Engineer: The residue that stands out on this target is a strand tryptophan, a broad aromatic surface beside helices that carry both greasy and charged side chains. The target is a transcriptional regulator of the ArsR family from Methanocorpusculum labreanum, and the binder is a 66-residue minibinder. Here are the two starting sequences.

Target: MTRSDRSSTFPTALSNEKRIAAAAAFPDTNAMSDPETIFKACGDTTRLRILALLQGNELCVCEIEAALSLSQPNASRSLTILKNAGIIQSRKQAQWTYYKISDDFAAAFPDLSKALEKICAGLPTTNADKALLQKLREMHSSTPCDES

Starting binder: QMSIEEQREMLERQMAIMLIGLDHPRRYGRISDEEYERRTREVRERYSRKFRKLDREAREEAEAQQ

Backbone model:
């Protein structure tokens, strides 16, 4: 009987510790998606525009809806597809959900992540989308220097 | 961690952001007037529900403090 935590065997590349750590950090179904799911998730203009806005940013759903003129169902569906593919991750604060490029995705697929960043920068819509997002955030970011 | 009042302020700002975001594509002809009105109505209805939910929470919090 062979336990997967023995460090001396070549089959330990399937180490339970990596799978357990990944599950514990992200206790949902998007820990590591296969390549087909990843490429299918990127094969949509709207989802690429979302990814372009998320490069270097964490955005709430309303900012994504407003910047891209998406309906609520379309935005929600697009974000779910990207999240299930493991490309983006979410967090909740009060009643709001925020999205960013997944740290695990960028670590697992660094070359693909860099390629997506370049593709997103080159989209014909990116400059206009980012300009509108910046305008919206200037109106939204009224949090002053805090008096603690 | 956000107070009820802080949550209300956030909802007001988010509704404004949504409405401003719809005005931009209408101005440049990317959505029709009919689509603009439909989306604007949806935004106002969505946030109206969120404000009512928050108002209920405020009343429950006030009652719990009595």
């Amino acid at each position: 009987m062979t336990r997967s935590d023995r460090s001396s065997t070549f089959p330990t590349a399937l180490s339970n510790e990596k799978r357990i750590a990944a599950a514990a950090a992200f206790p949902d179904t998007n820990a590591m998606s296969d390549p087909e799911t990843i490429f299918k998730a990127c094969g949509d203009t709207t989802r690429l525009r979302i990814l372009a806005l998320l490069q270097g940013n964490e955005l709430c759903v309303c900012e994504i809806e407003a910047a891209l003129s998406l309906s609520q169902p379309n935005a929600s569906r697009s974000l779910t597809i990207l999240k299930n593919a493991g490309i983006i991750q979410s967090r909740k604060q009060a009643q709001w959900t925020y999205y960013k490029i997944s740290d695990d995705f960028a670590a697992a697929f660094p070359d693909l992540s860099k390629a997506l960043e370049k593709i997103c920068a080159g989209l014909p819509t990116t400059n206009a989308d980012k300009a509108l997002l910046q305008k919206l955030r200037e109106m939204h970011s009224s949090t002053p220097c805090d008096e603690s | 961690q956000m107070s009820i009042e802080e949550q209300r302020e956030m909802l007001e700002r988010q509704m404004a952001i949504m409405l401003i975001g719809l005005d931009h594509p209408r101005r440049y002809g990317r959505i029709s007037d009919e689509e603009y009105e439909r989306r604007t109505r949806e935004v106002r209805e969505r946030y109206s529900r969120k404000f009512r939910k928050l108002d209920r929470e405020a009343r429950e919090e006030a009652e719990a403090q009595q």

How does the starting binder meet that tryptophan?

Analyst: The tryptophan is W96 of the target. In the starting model, binder residues M2, Q7, M10, L11 and Q14 all rest against it. Further along binder helix 1, M18 meets target C62 and E65, while I17 and I20 meet target L136. From binder helix 2, R46 forms a salt bridge with target E65. These structures, and every change in binding discussed here, are a model's predictions; nothing has been measured, and whether any design really binds is unknown.

Engineer: The first round starts at the tryptophan. What does M10I+L11Q do, with both substitutions on helix 1?

Analyst: Computed binding goes down sharply, so the parent sequence stays. M10 and L11 both lie on W96, and with I10 and Q11 the model no longer places the binder with confidence. Polar Q11 probably suits the aromatic surface less well than leucine, but the round cannot separate the two substitutions.

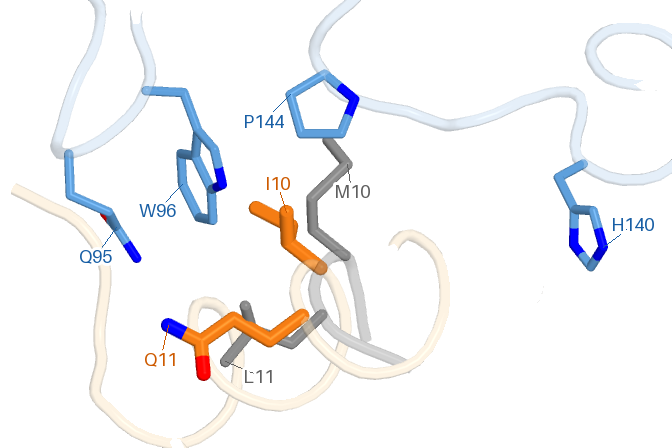
Close-up of M10I+L11Q, with the old side chains in gray, the new ones in orange, and target residues Q95, W96, H140 and P144 in blue. In every panel, a dashed line is a polar contact in that particular model; the discussion ignores those that don't recur across predictions.

Engineer: Next is M18L+R56K, one substitution on helix 1 and one on helix 2.

Analyst: This pair is computed to be favorable, and it becomes the parent sequence. M18 touches target C62 and E65; L18 keeps both and adds A66. Leucine's compact, greasy side chain plausibly suits this patch. Residue 56 has no steady target contact before or after, though the pair alone cannot prove that R56K is idle. Binder E42 also comes near target E65, a like-charge approach that should not help.

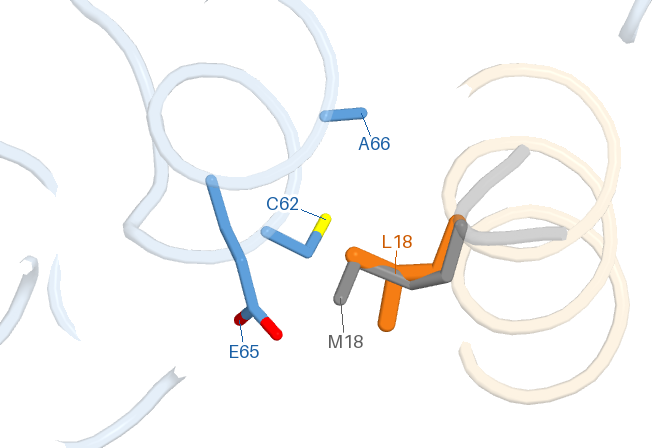
Close-up of M18L, with target residues C62, E65 and A66.

Engineer: What about S48A on helix 2?

Analyst: Computed binding stays about the same, and the substitution is not carried forward. Neither S48 nor A48 has a steady contact with the target, which fits the flat result.

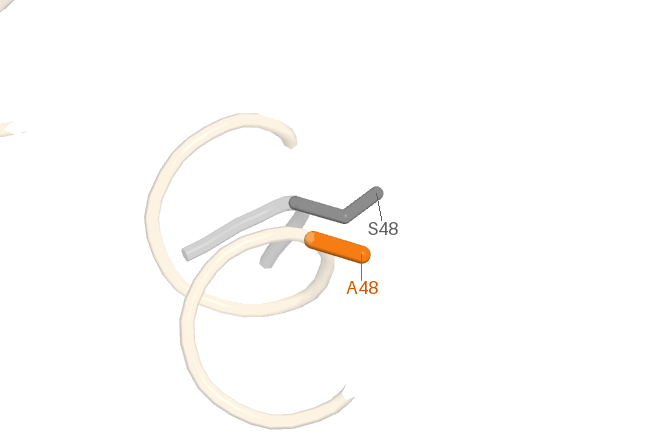
Close-up of S48A, where no target residue is close enough to be drawn.

Engineer: Back on helix 1, how does L18T fare?

Analyst: It is predicted to be harmful, and L18 stays. Leucine there covers target C62, E65 and A66, whereas the T18 model has no trustworthy placement. Threonine is smaller and more polar, so it probably gives up greasy contact.

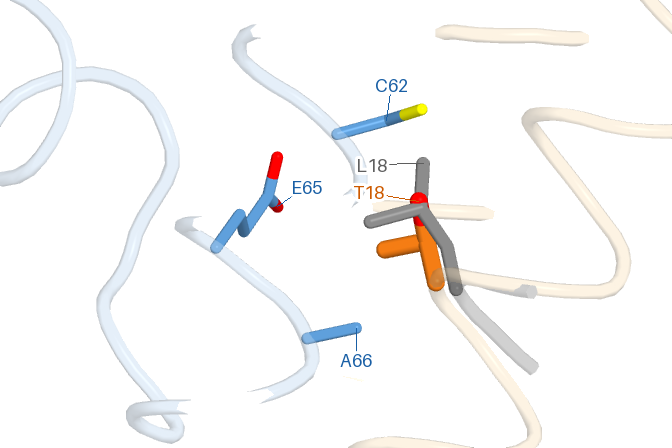
Close-up of L18T, with target residues C62, E65 and A66.

Engineer: G21Y puts a large aromatic ring on helix 1 in place of a glycine. What follows?

Analyst: A large predicted loss, so G21 remains. The glycine only grazes target A66 and L136, and with Y21 the predicted pose becomes unreliable. The likely reason is size: a tyrosine needs room where the helix runs close to the target.

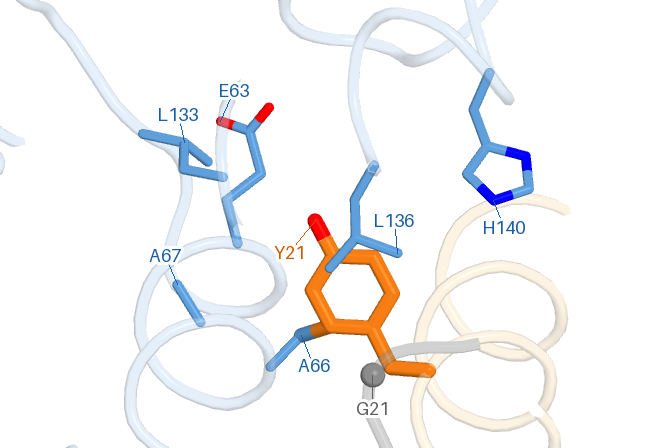
Close-up of G21Y, with target residues E63, A66, A67, L133, L136 and H140.

Engineer: And I17V+L18K, two neighbors on helix 1?

Analyst: Computed binding drops steeply, and neither substitution is kept. In the parent sequence, I17 meets target L136 and H140, while L18 meets C62, E65 and A66. The new model is not confident at either position. Lysine could in principle attract E65, but its charge probably sits poorly against C62 and A66. How much I17V adds to the loss stays open.

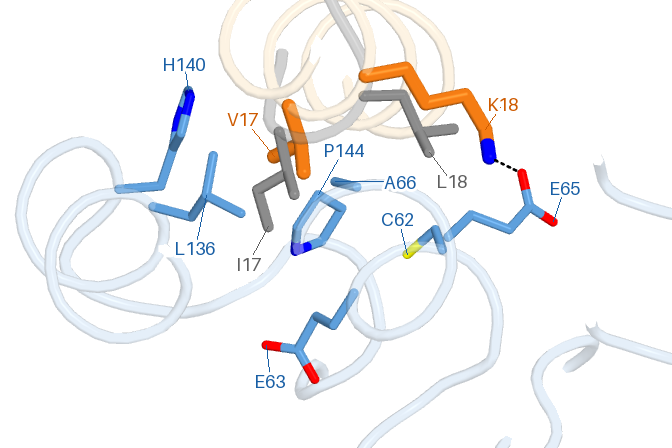
Close-up of I17V+L18K, with target residues C62, E63, E65, A66, L136, H140 and P144.

Engineer: The next round is L18M+R30Q, on helix 1 and in the loop between the helices.

Analyst: The pair is computed to be unfavorable, and the parent sequence holds. M18 still reaches target C62 and E65 but loses A66, and Q30 gives up a light touch on target S69 that R30 had. The lost leucine contact may matter, but R30Q could share the blame. The like-charge approach of binder E42 to target E65 also disappears, which does not explain a loss.

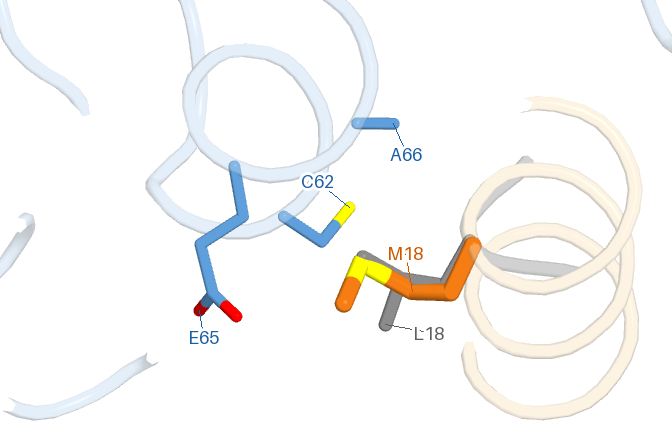
Close-up of L18M, with target residues C62, E65 and A66.

Engineer: Does E12F on helix 1 change anything?

Analyst: Yes, it is predicted to be harmful, so E12 stays. Neither side chain has a steady target contact, yet binder M2 loses its hold on W96 in the new model. An exposed greasy ring may disturb the binder's placement, but the contacts give only a partial explanation.

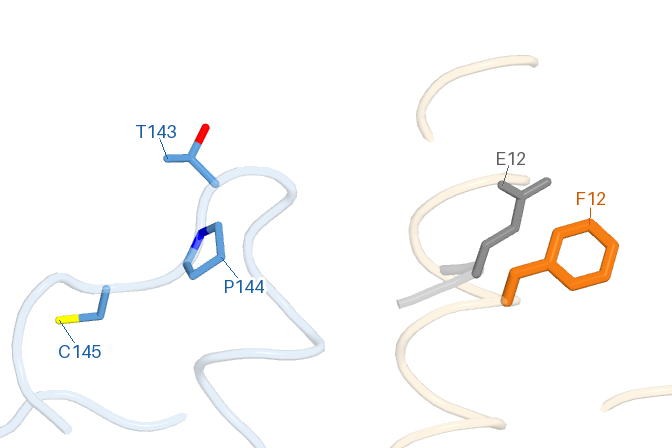
Close-up of E12F, with target residues T143, P144 and C145.

Engineer: What happens with M10L+R46H, one substitution on each helix?

Analyst: A large predicted loss, and both original residues stay. M10 lies on W96; R46 pairs with target E65 and rests on Q72. Neither replacement has a dependable pose. Histidine is shorter than arginine and often uncharged, so a weaker link to E65 is a reasonable suspicion, but the pair does not isolate it.

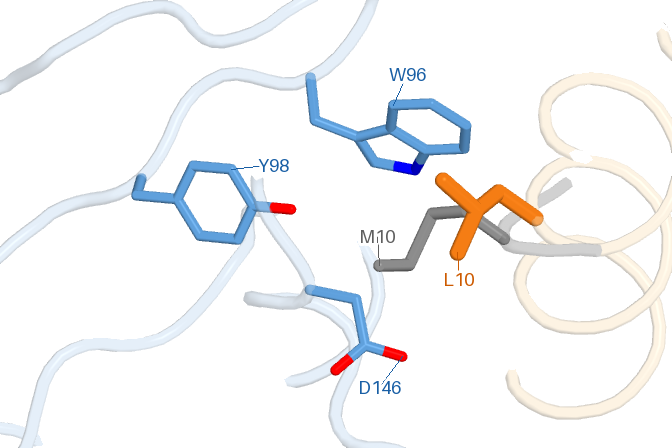
Close-up of M10L, with target residues W96, Y98 and D146.

Engineer: R13K+G21N keeps the positive charge at 13 and adds a side chain at 21. How does it do?

Analyst: Computed binding falls far below that of the parent sequence, which is retained. R13 lies against target H140, and G21 brushes A66 and L136; the new model gives no reliable position for K13 or N21. Added bulk at 21 is a plausible problem, as with tyrosine, but the lysine may contribute too.

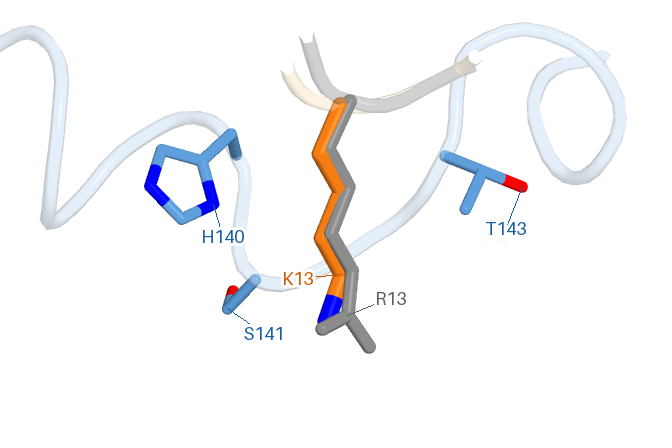
Close-up of R13K laid onto the earlier design's pose, with target residues H140, S141 and T143.

Engineer: Now R46M, a single substitution on helix 2.

Analyst: It is computed to be strongly unfavorable, and R46 is kept. The arginine holds a salt bridge to target E65 and covers Q72, while the M46 model lacks a confident placement. Methionine has length but no charge, so losing the partner for E65 is the likely cause. Here the loss belongs to position 46 alone.

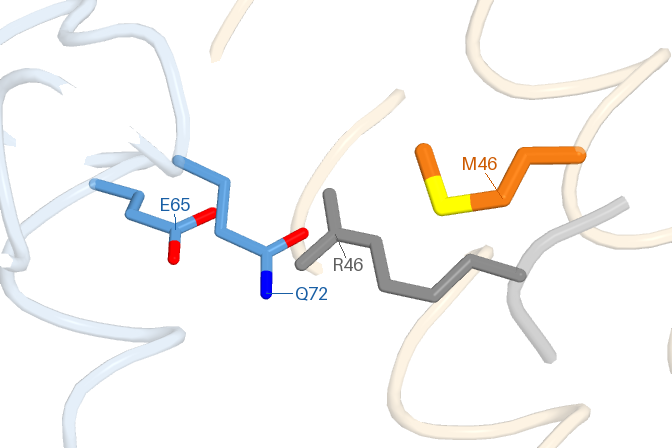
Close-up of R46M, with target residues E65 and Q72.

Engineer: How does L18S compare?

Analyst: The predicted loss is large, and L18 stays. Its contacts with target C62, E65 and A66 are replaced by a pose the model does not trust. Serine is small and polar, so it probably cannot fill the greasy patch.

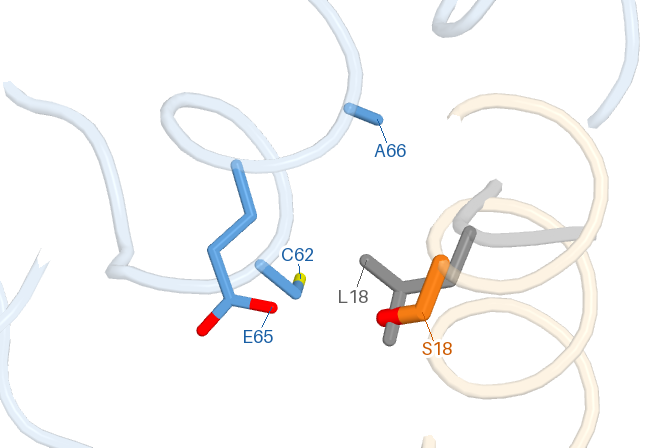
Close-up of L18S, with target residues C62, E65 and A66.

Engineer: I20H swaps an aliphatic side chain on helix 1 for a more polar ring. What does the model say?

Analyst: Computed binding goes up, and I20H joins the parent sequence. I20 and H20 both lie against target L136 and M139, so the direct contacts do not explain the gain. Binder M10 also picks up target P144, which may help a little.

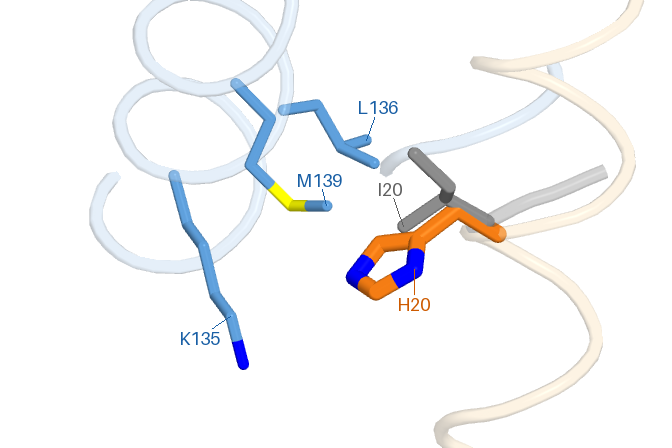
Close-up of I20H, with target residues K135, L136 and M139.

Engineer: Next comes Q14N+L18T, both on helix 1.

Analyst: The result is a predicted loss, and neither substitution is carried forward. Q14 touches C62 and W96 and hydrogen-bonds to W96; N14 keeps only C62. T18 keeps E65 but drops C62 and A66, and binder M2 leaves W96. Less greasy cover at 18 is a likely contributor, while the effect of Q14N stays unresolved.

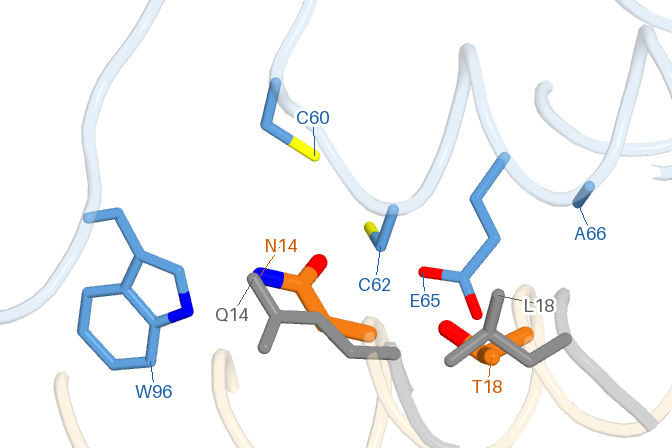
Close-up of Q14N+L18T, with target residues C60, C62, E65, A66 and W96.

Engineer: And Q14N+A16G, again on helix 1?

Analyst: This pair is predicted to be helpful, and it enters the parent sequence. N14 again gives up W96 and keeps C62. A16 only skims target H140, whereas at G16 the binder's own backbone hydrogen-bonds to H140. The smaller glycine may allow that closer approach. M10 loses P144, and the gain belongs to the pair, not to either member.

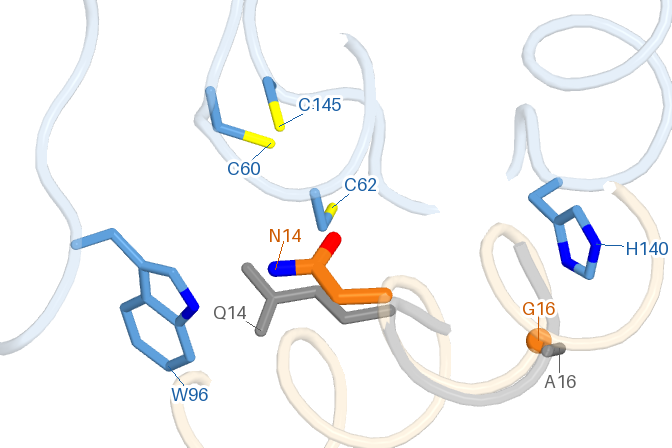
Close-up of Q14N+A16G, with target residues C60, C62, W96, H140 and C145.

Engineer: Q7H+L11I returns to the tryptophan. What is the outcome?

Analyst: Computed binding goes down, so Q7 and L11 stay. H7 keeps target A94 but loses W96 and a hydrogen bond to Q95; I11 still rests on W96. N14 and Y47 of the binder gain W96, and I17's backbone gains a bond to H140. Against that, M2 loses W96, R13 loses its bond to H140's backbone, and L18 loses A66. The losses plausibly outweigh the gains, without singling out either substitution.

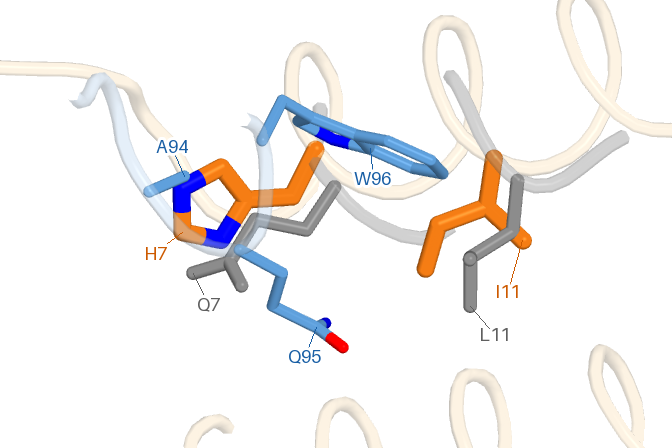
Close-up of Q7H+L11I, with target residues A94, Q95 and W96.

Engineer: What does P25A do near the end of helix 1?

Analyst: It is computed to be favorable, and A25 is carried forward. Proline and alanine both make only slight contact with target S69, and binder R30 now sits near target R49, a like-charge approach that should not help. The contacts therefore leave the gain unexplained. Alanine generally suits a helix better than proline, which may be the reason.

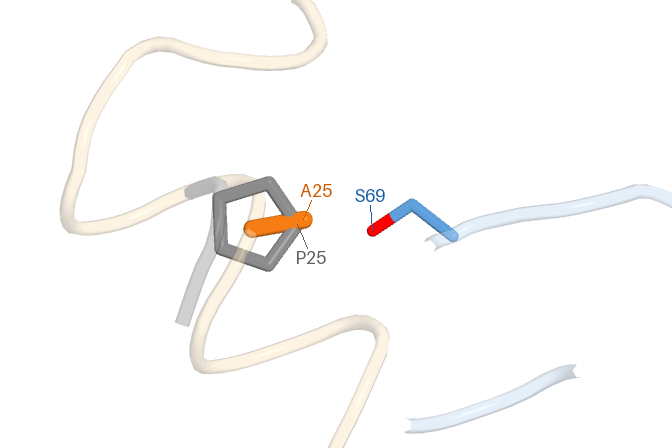
Close-up of P25A, with target residue S69.

Engineer: E9K reverses a charge on helix 1. Does that matter?

Analyst: It is predicted to be harmless, with computed binding about level, and E9 stays. Neither side chain has a steady target contact, so the reversal has little to act on.

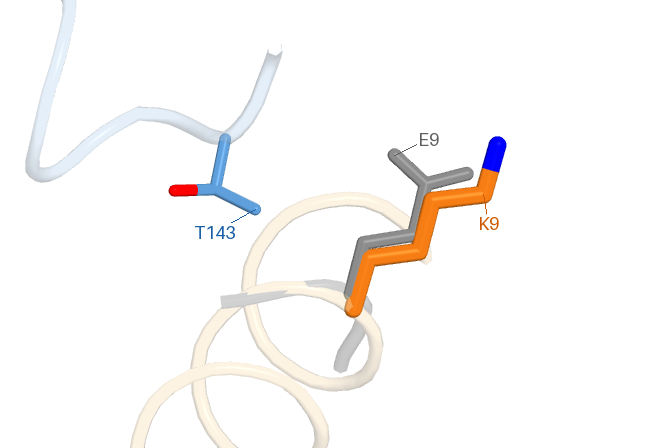
Close-up of E9K, with target residue T143.

Engineer: And L11V+K50M, across the two helices?

Analyst: A predicted loss, so the parent sequence stands. V11 still meets W96 and M50 still just reaches target Q95, but binder M2 lets go of A94 and W96. Valine's shorter side chain may support that corner less well, though K50M may also play a part.

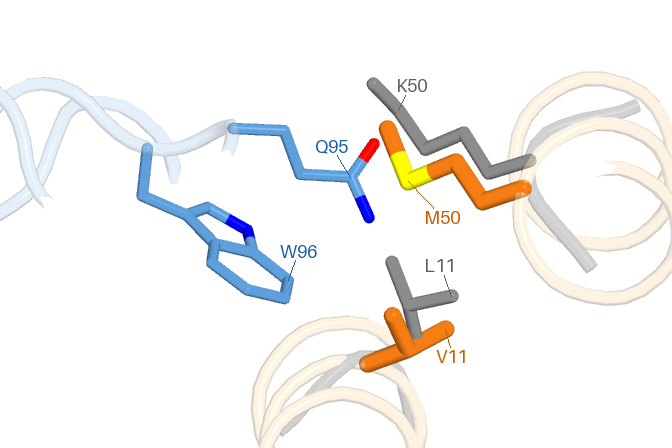
Close-up of L11V+K50M, with target residues Q95 and W96.

Engineer: Which design is best overall, then, and what does this target want from a binder?

Analyst: The best is the parent sequence as it stands after P25A, with M18L+R56K, I20H and Q14N+A16G also on board. Its computed gain over the starting binder is large, and its predicted interface is confident.

Final binder: QMSIEEQREMLERNMGILLHGLDHARRYGRISDEEYERRTREVRERYSRKFRKLDKEAREEAEAQQ

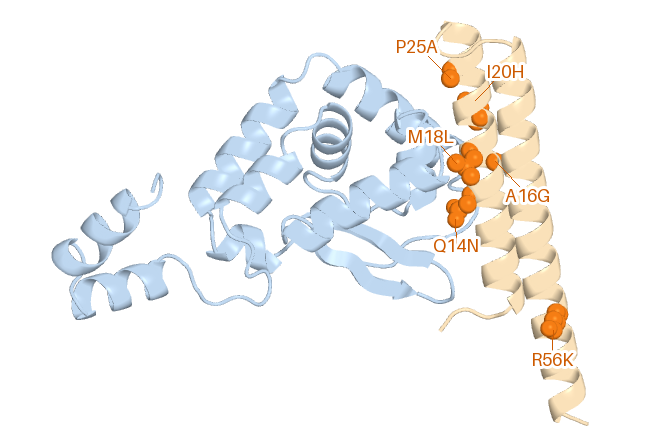
The whole final complex, with the target in pale blue, the binder in pale orange, and the side chains that differ from the start as orange spheres.

The predictions favor greasy cover over W96, from M2, M10 and L11 with Q7 alongside. Every round that changes M10 or L11 loses, but always in a pair, so keeping both is sensible rather than proven.

Position 18 wants leucine against C62, E65 and A66. Threonine and serine each fail alone; lysine and methionine fail in pairs. Position 46 wants arginine, to pair with E65 and cover Q72: methionine fails alone, and histidine fails alongside M10L.

R13 is worth keeping too. In the final model it pairs with target E63 and bonds to the backbone of H140, though its replacement by lysine is tested only together with G21N. I17, against E63, L136 and H140, has similar standing: valine is tried there only beside L18K.

Position 21 favors glycine. Tyrosine is strongly unfavorable alone, and asparagine appears in a losing pair, so bulk there is best avoided. Histidine at 20 and alanine at 25 are each favored on their own, for reasons the contacts do not settle. Asparagine at 14 is favored only together with glycine at 16.

Away from direct contact, S48A and E9K change little, but E12F is harmful, so a position without contacts is not automatically free to change. In short, the predictions favor greasy side chains on W96 and the C62 and A66 patch, arginine facing the acidic residues, and a slim helix where it passes close to the target.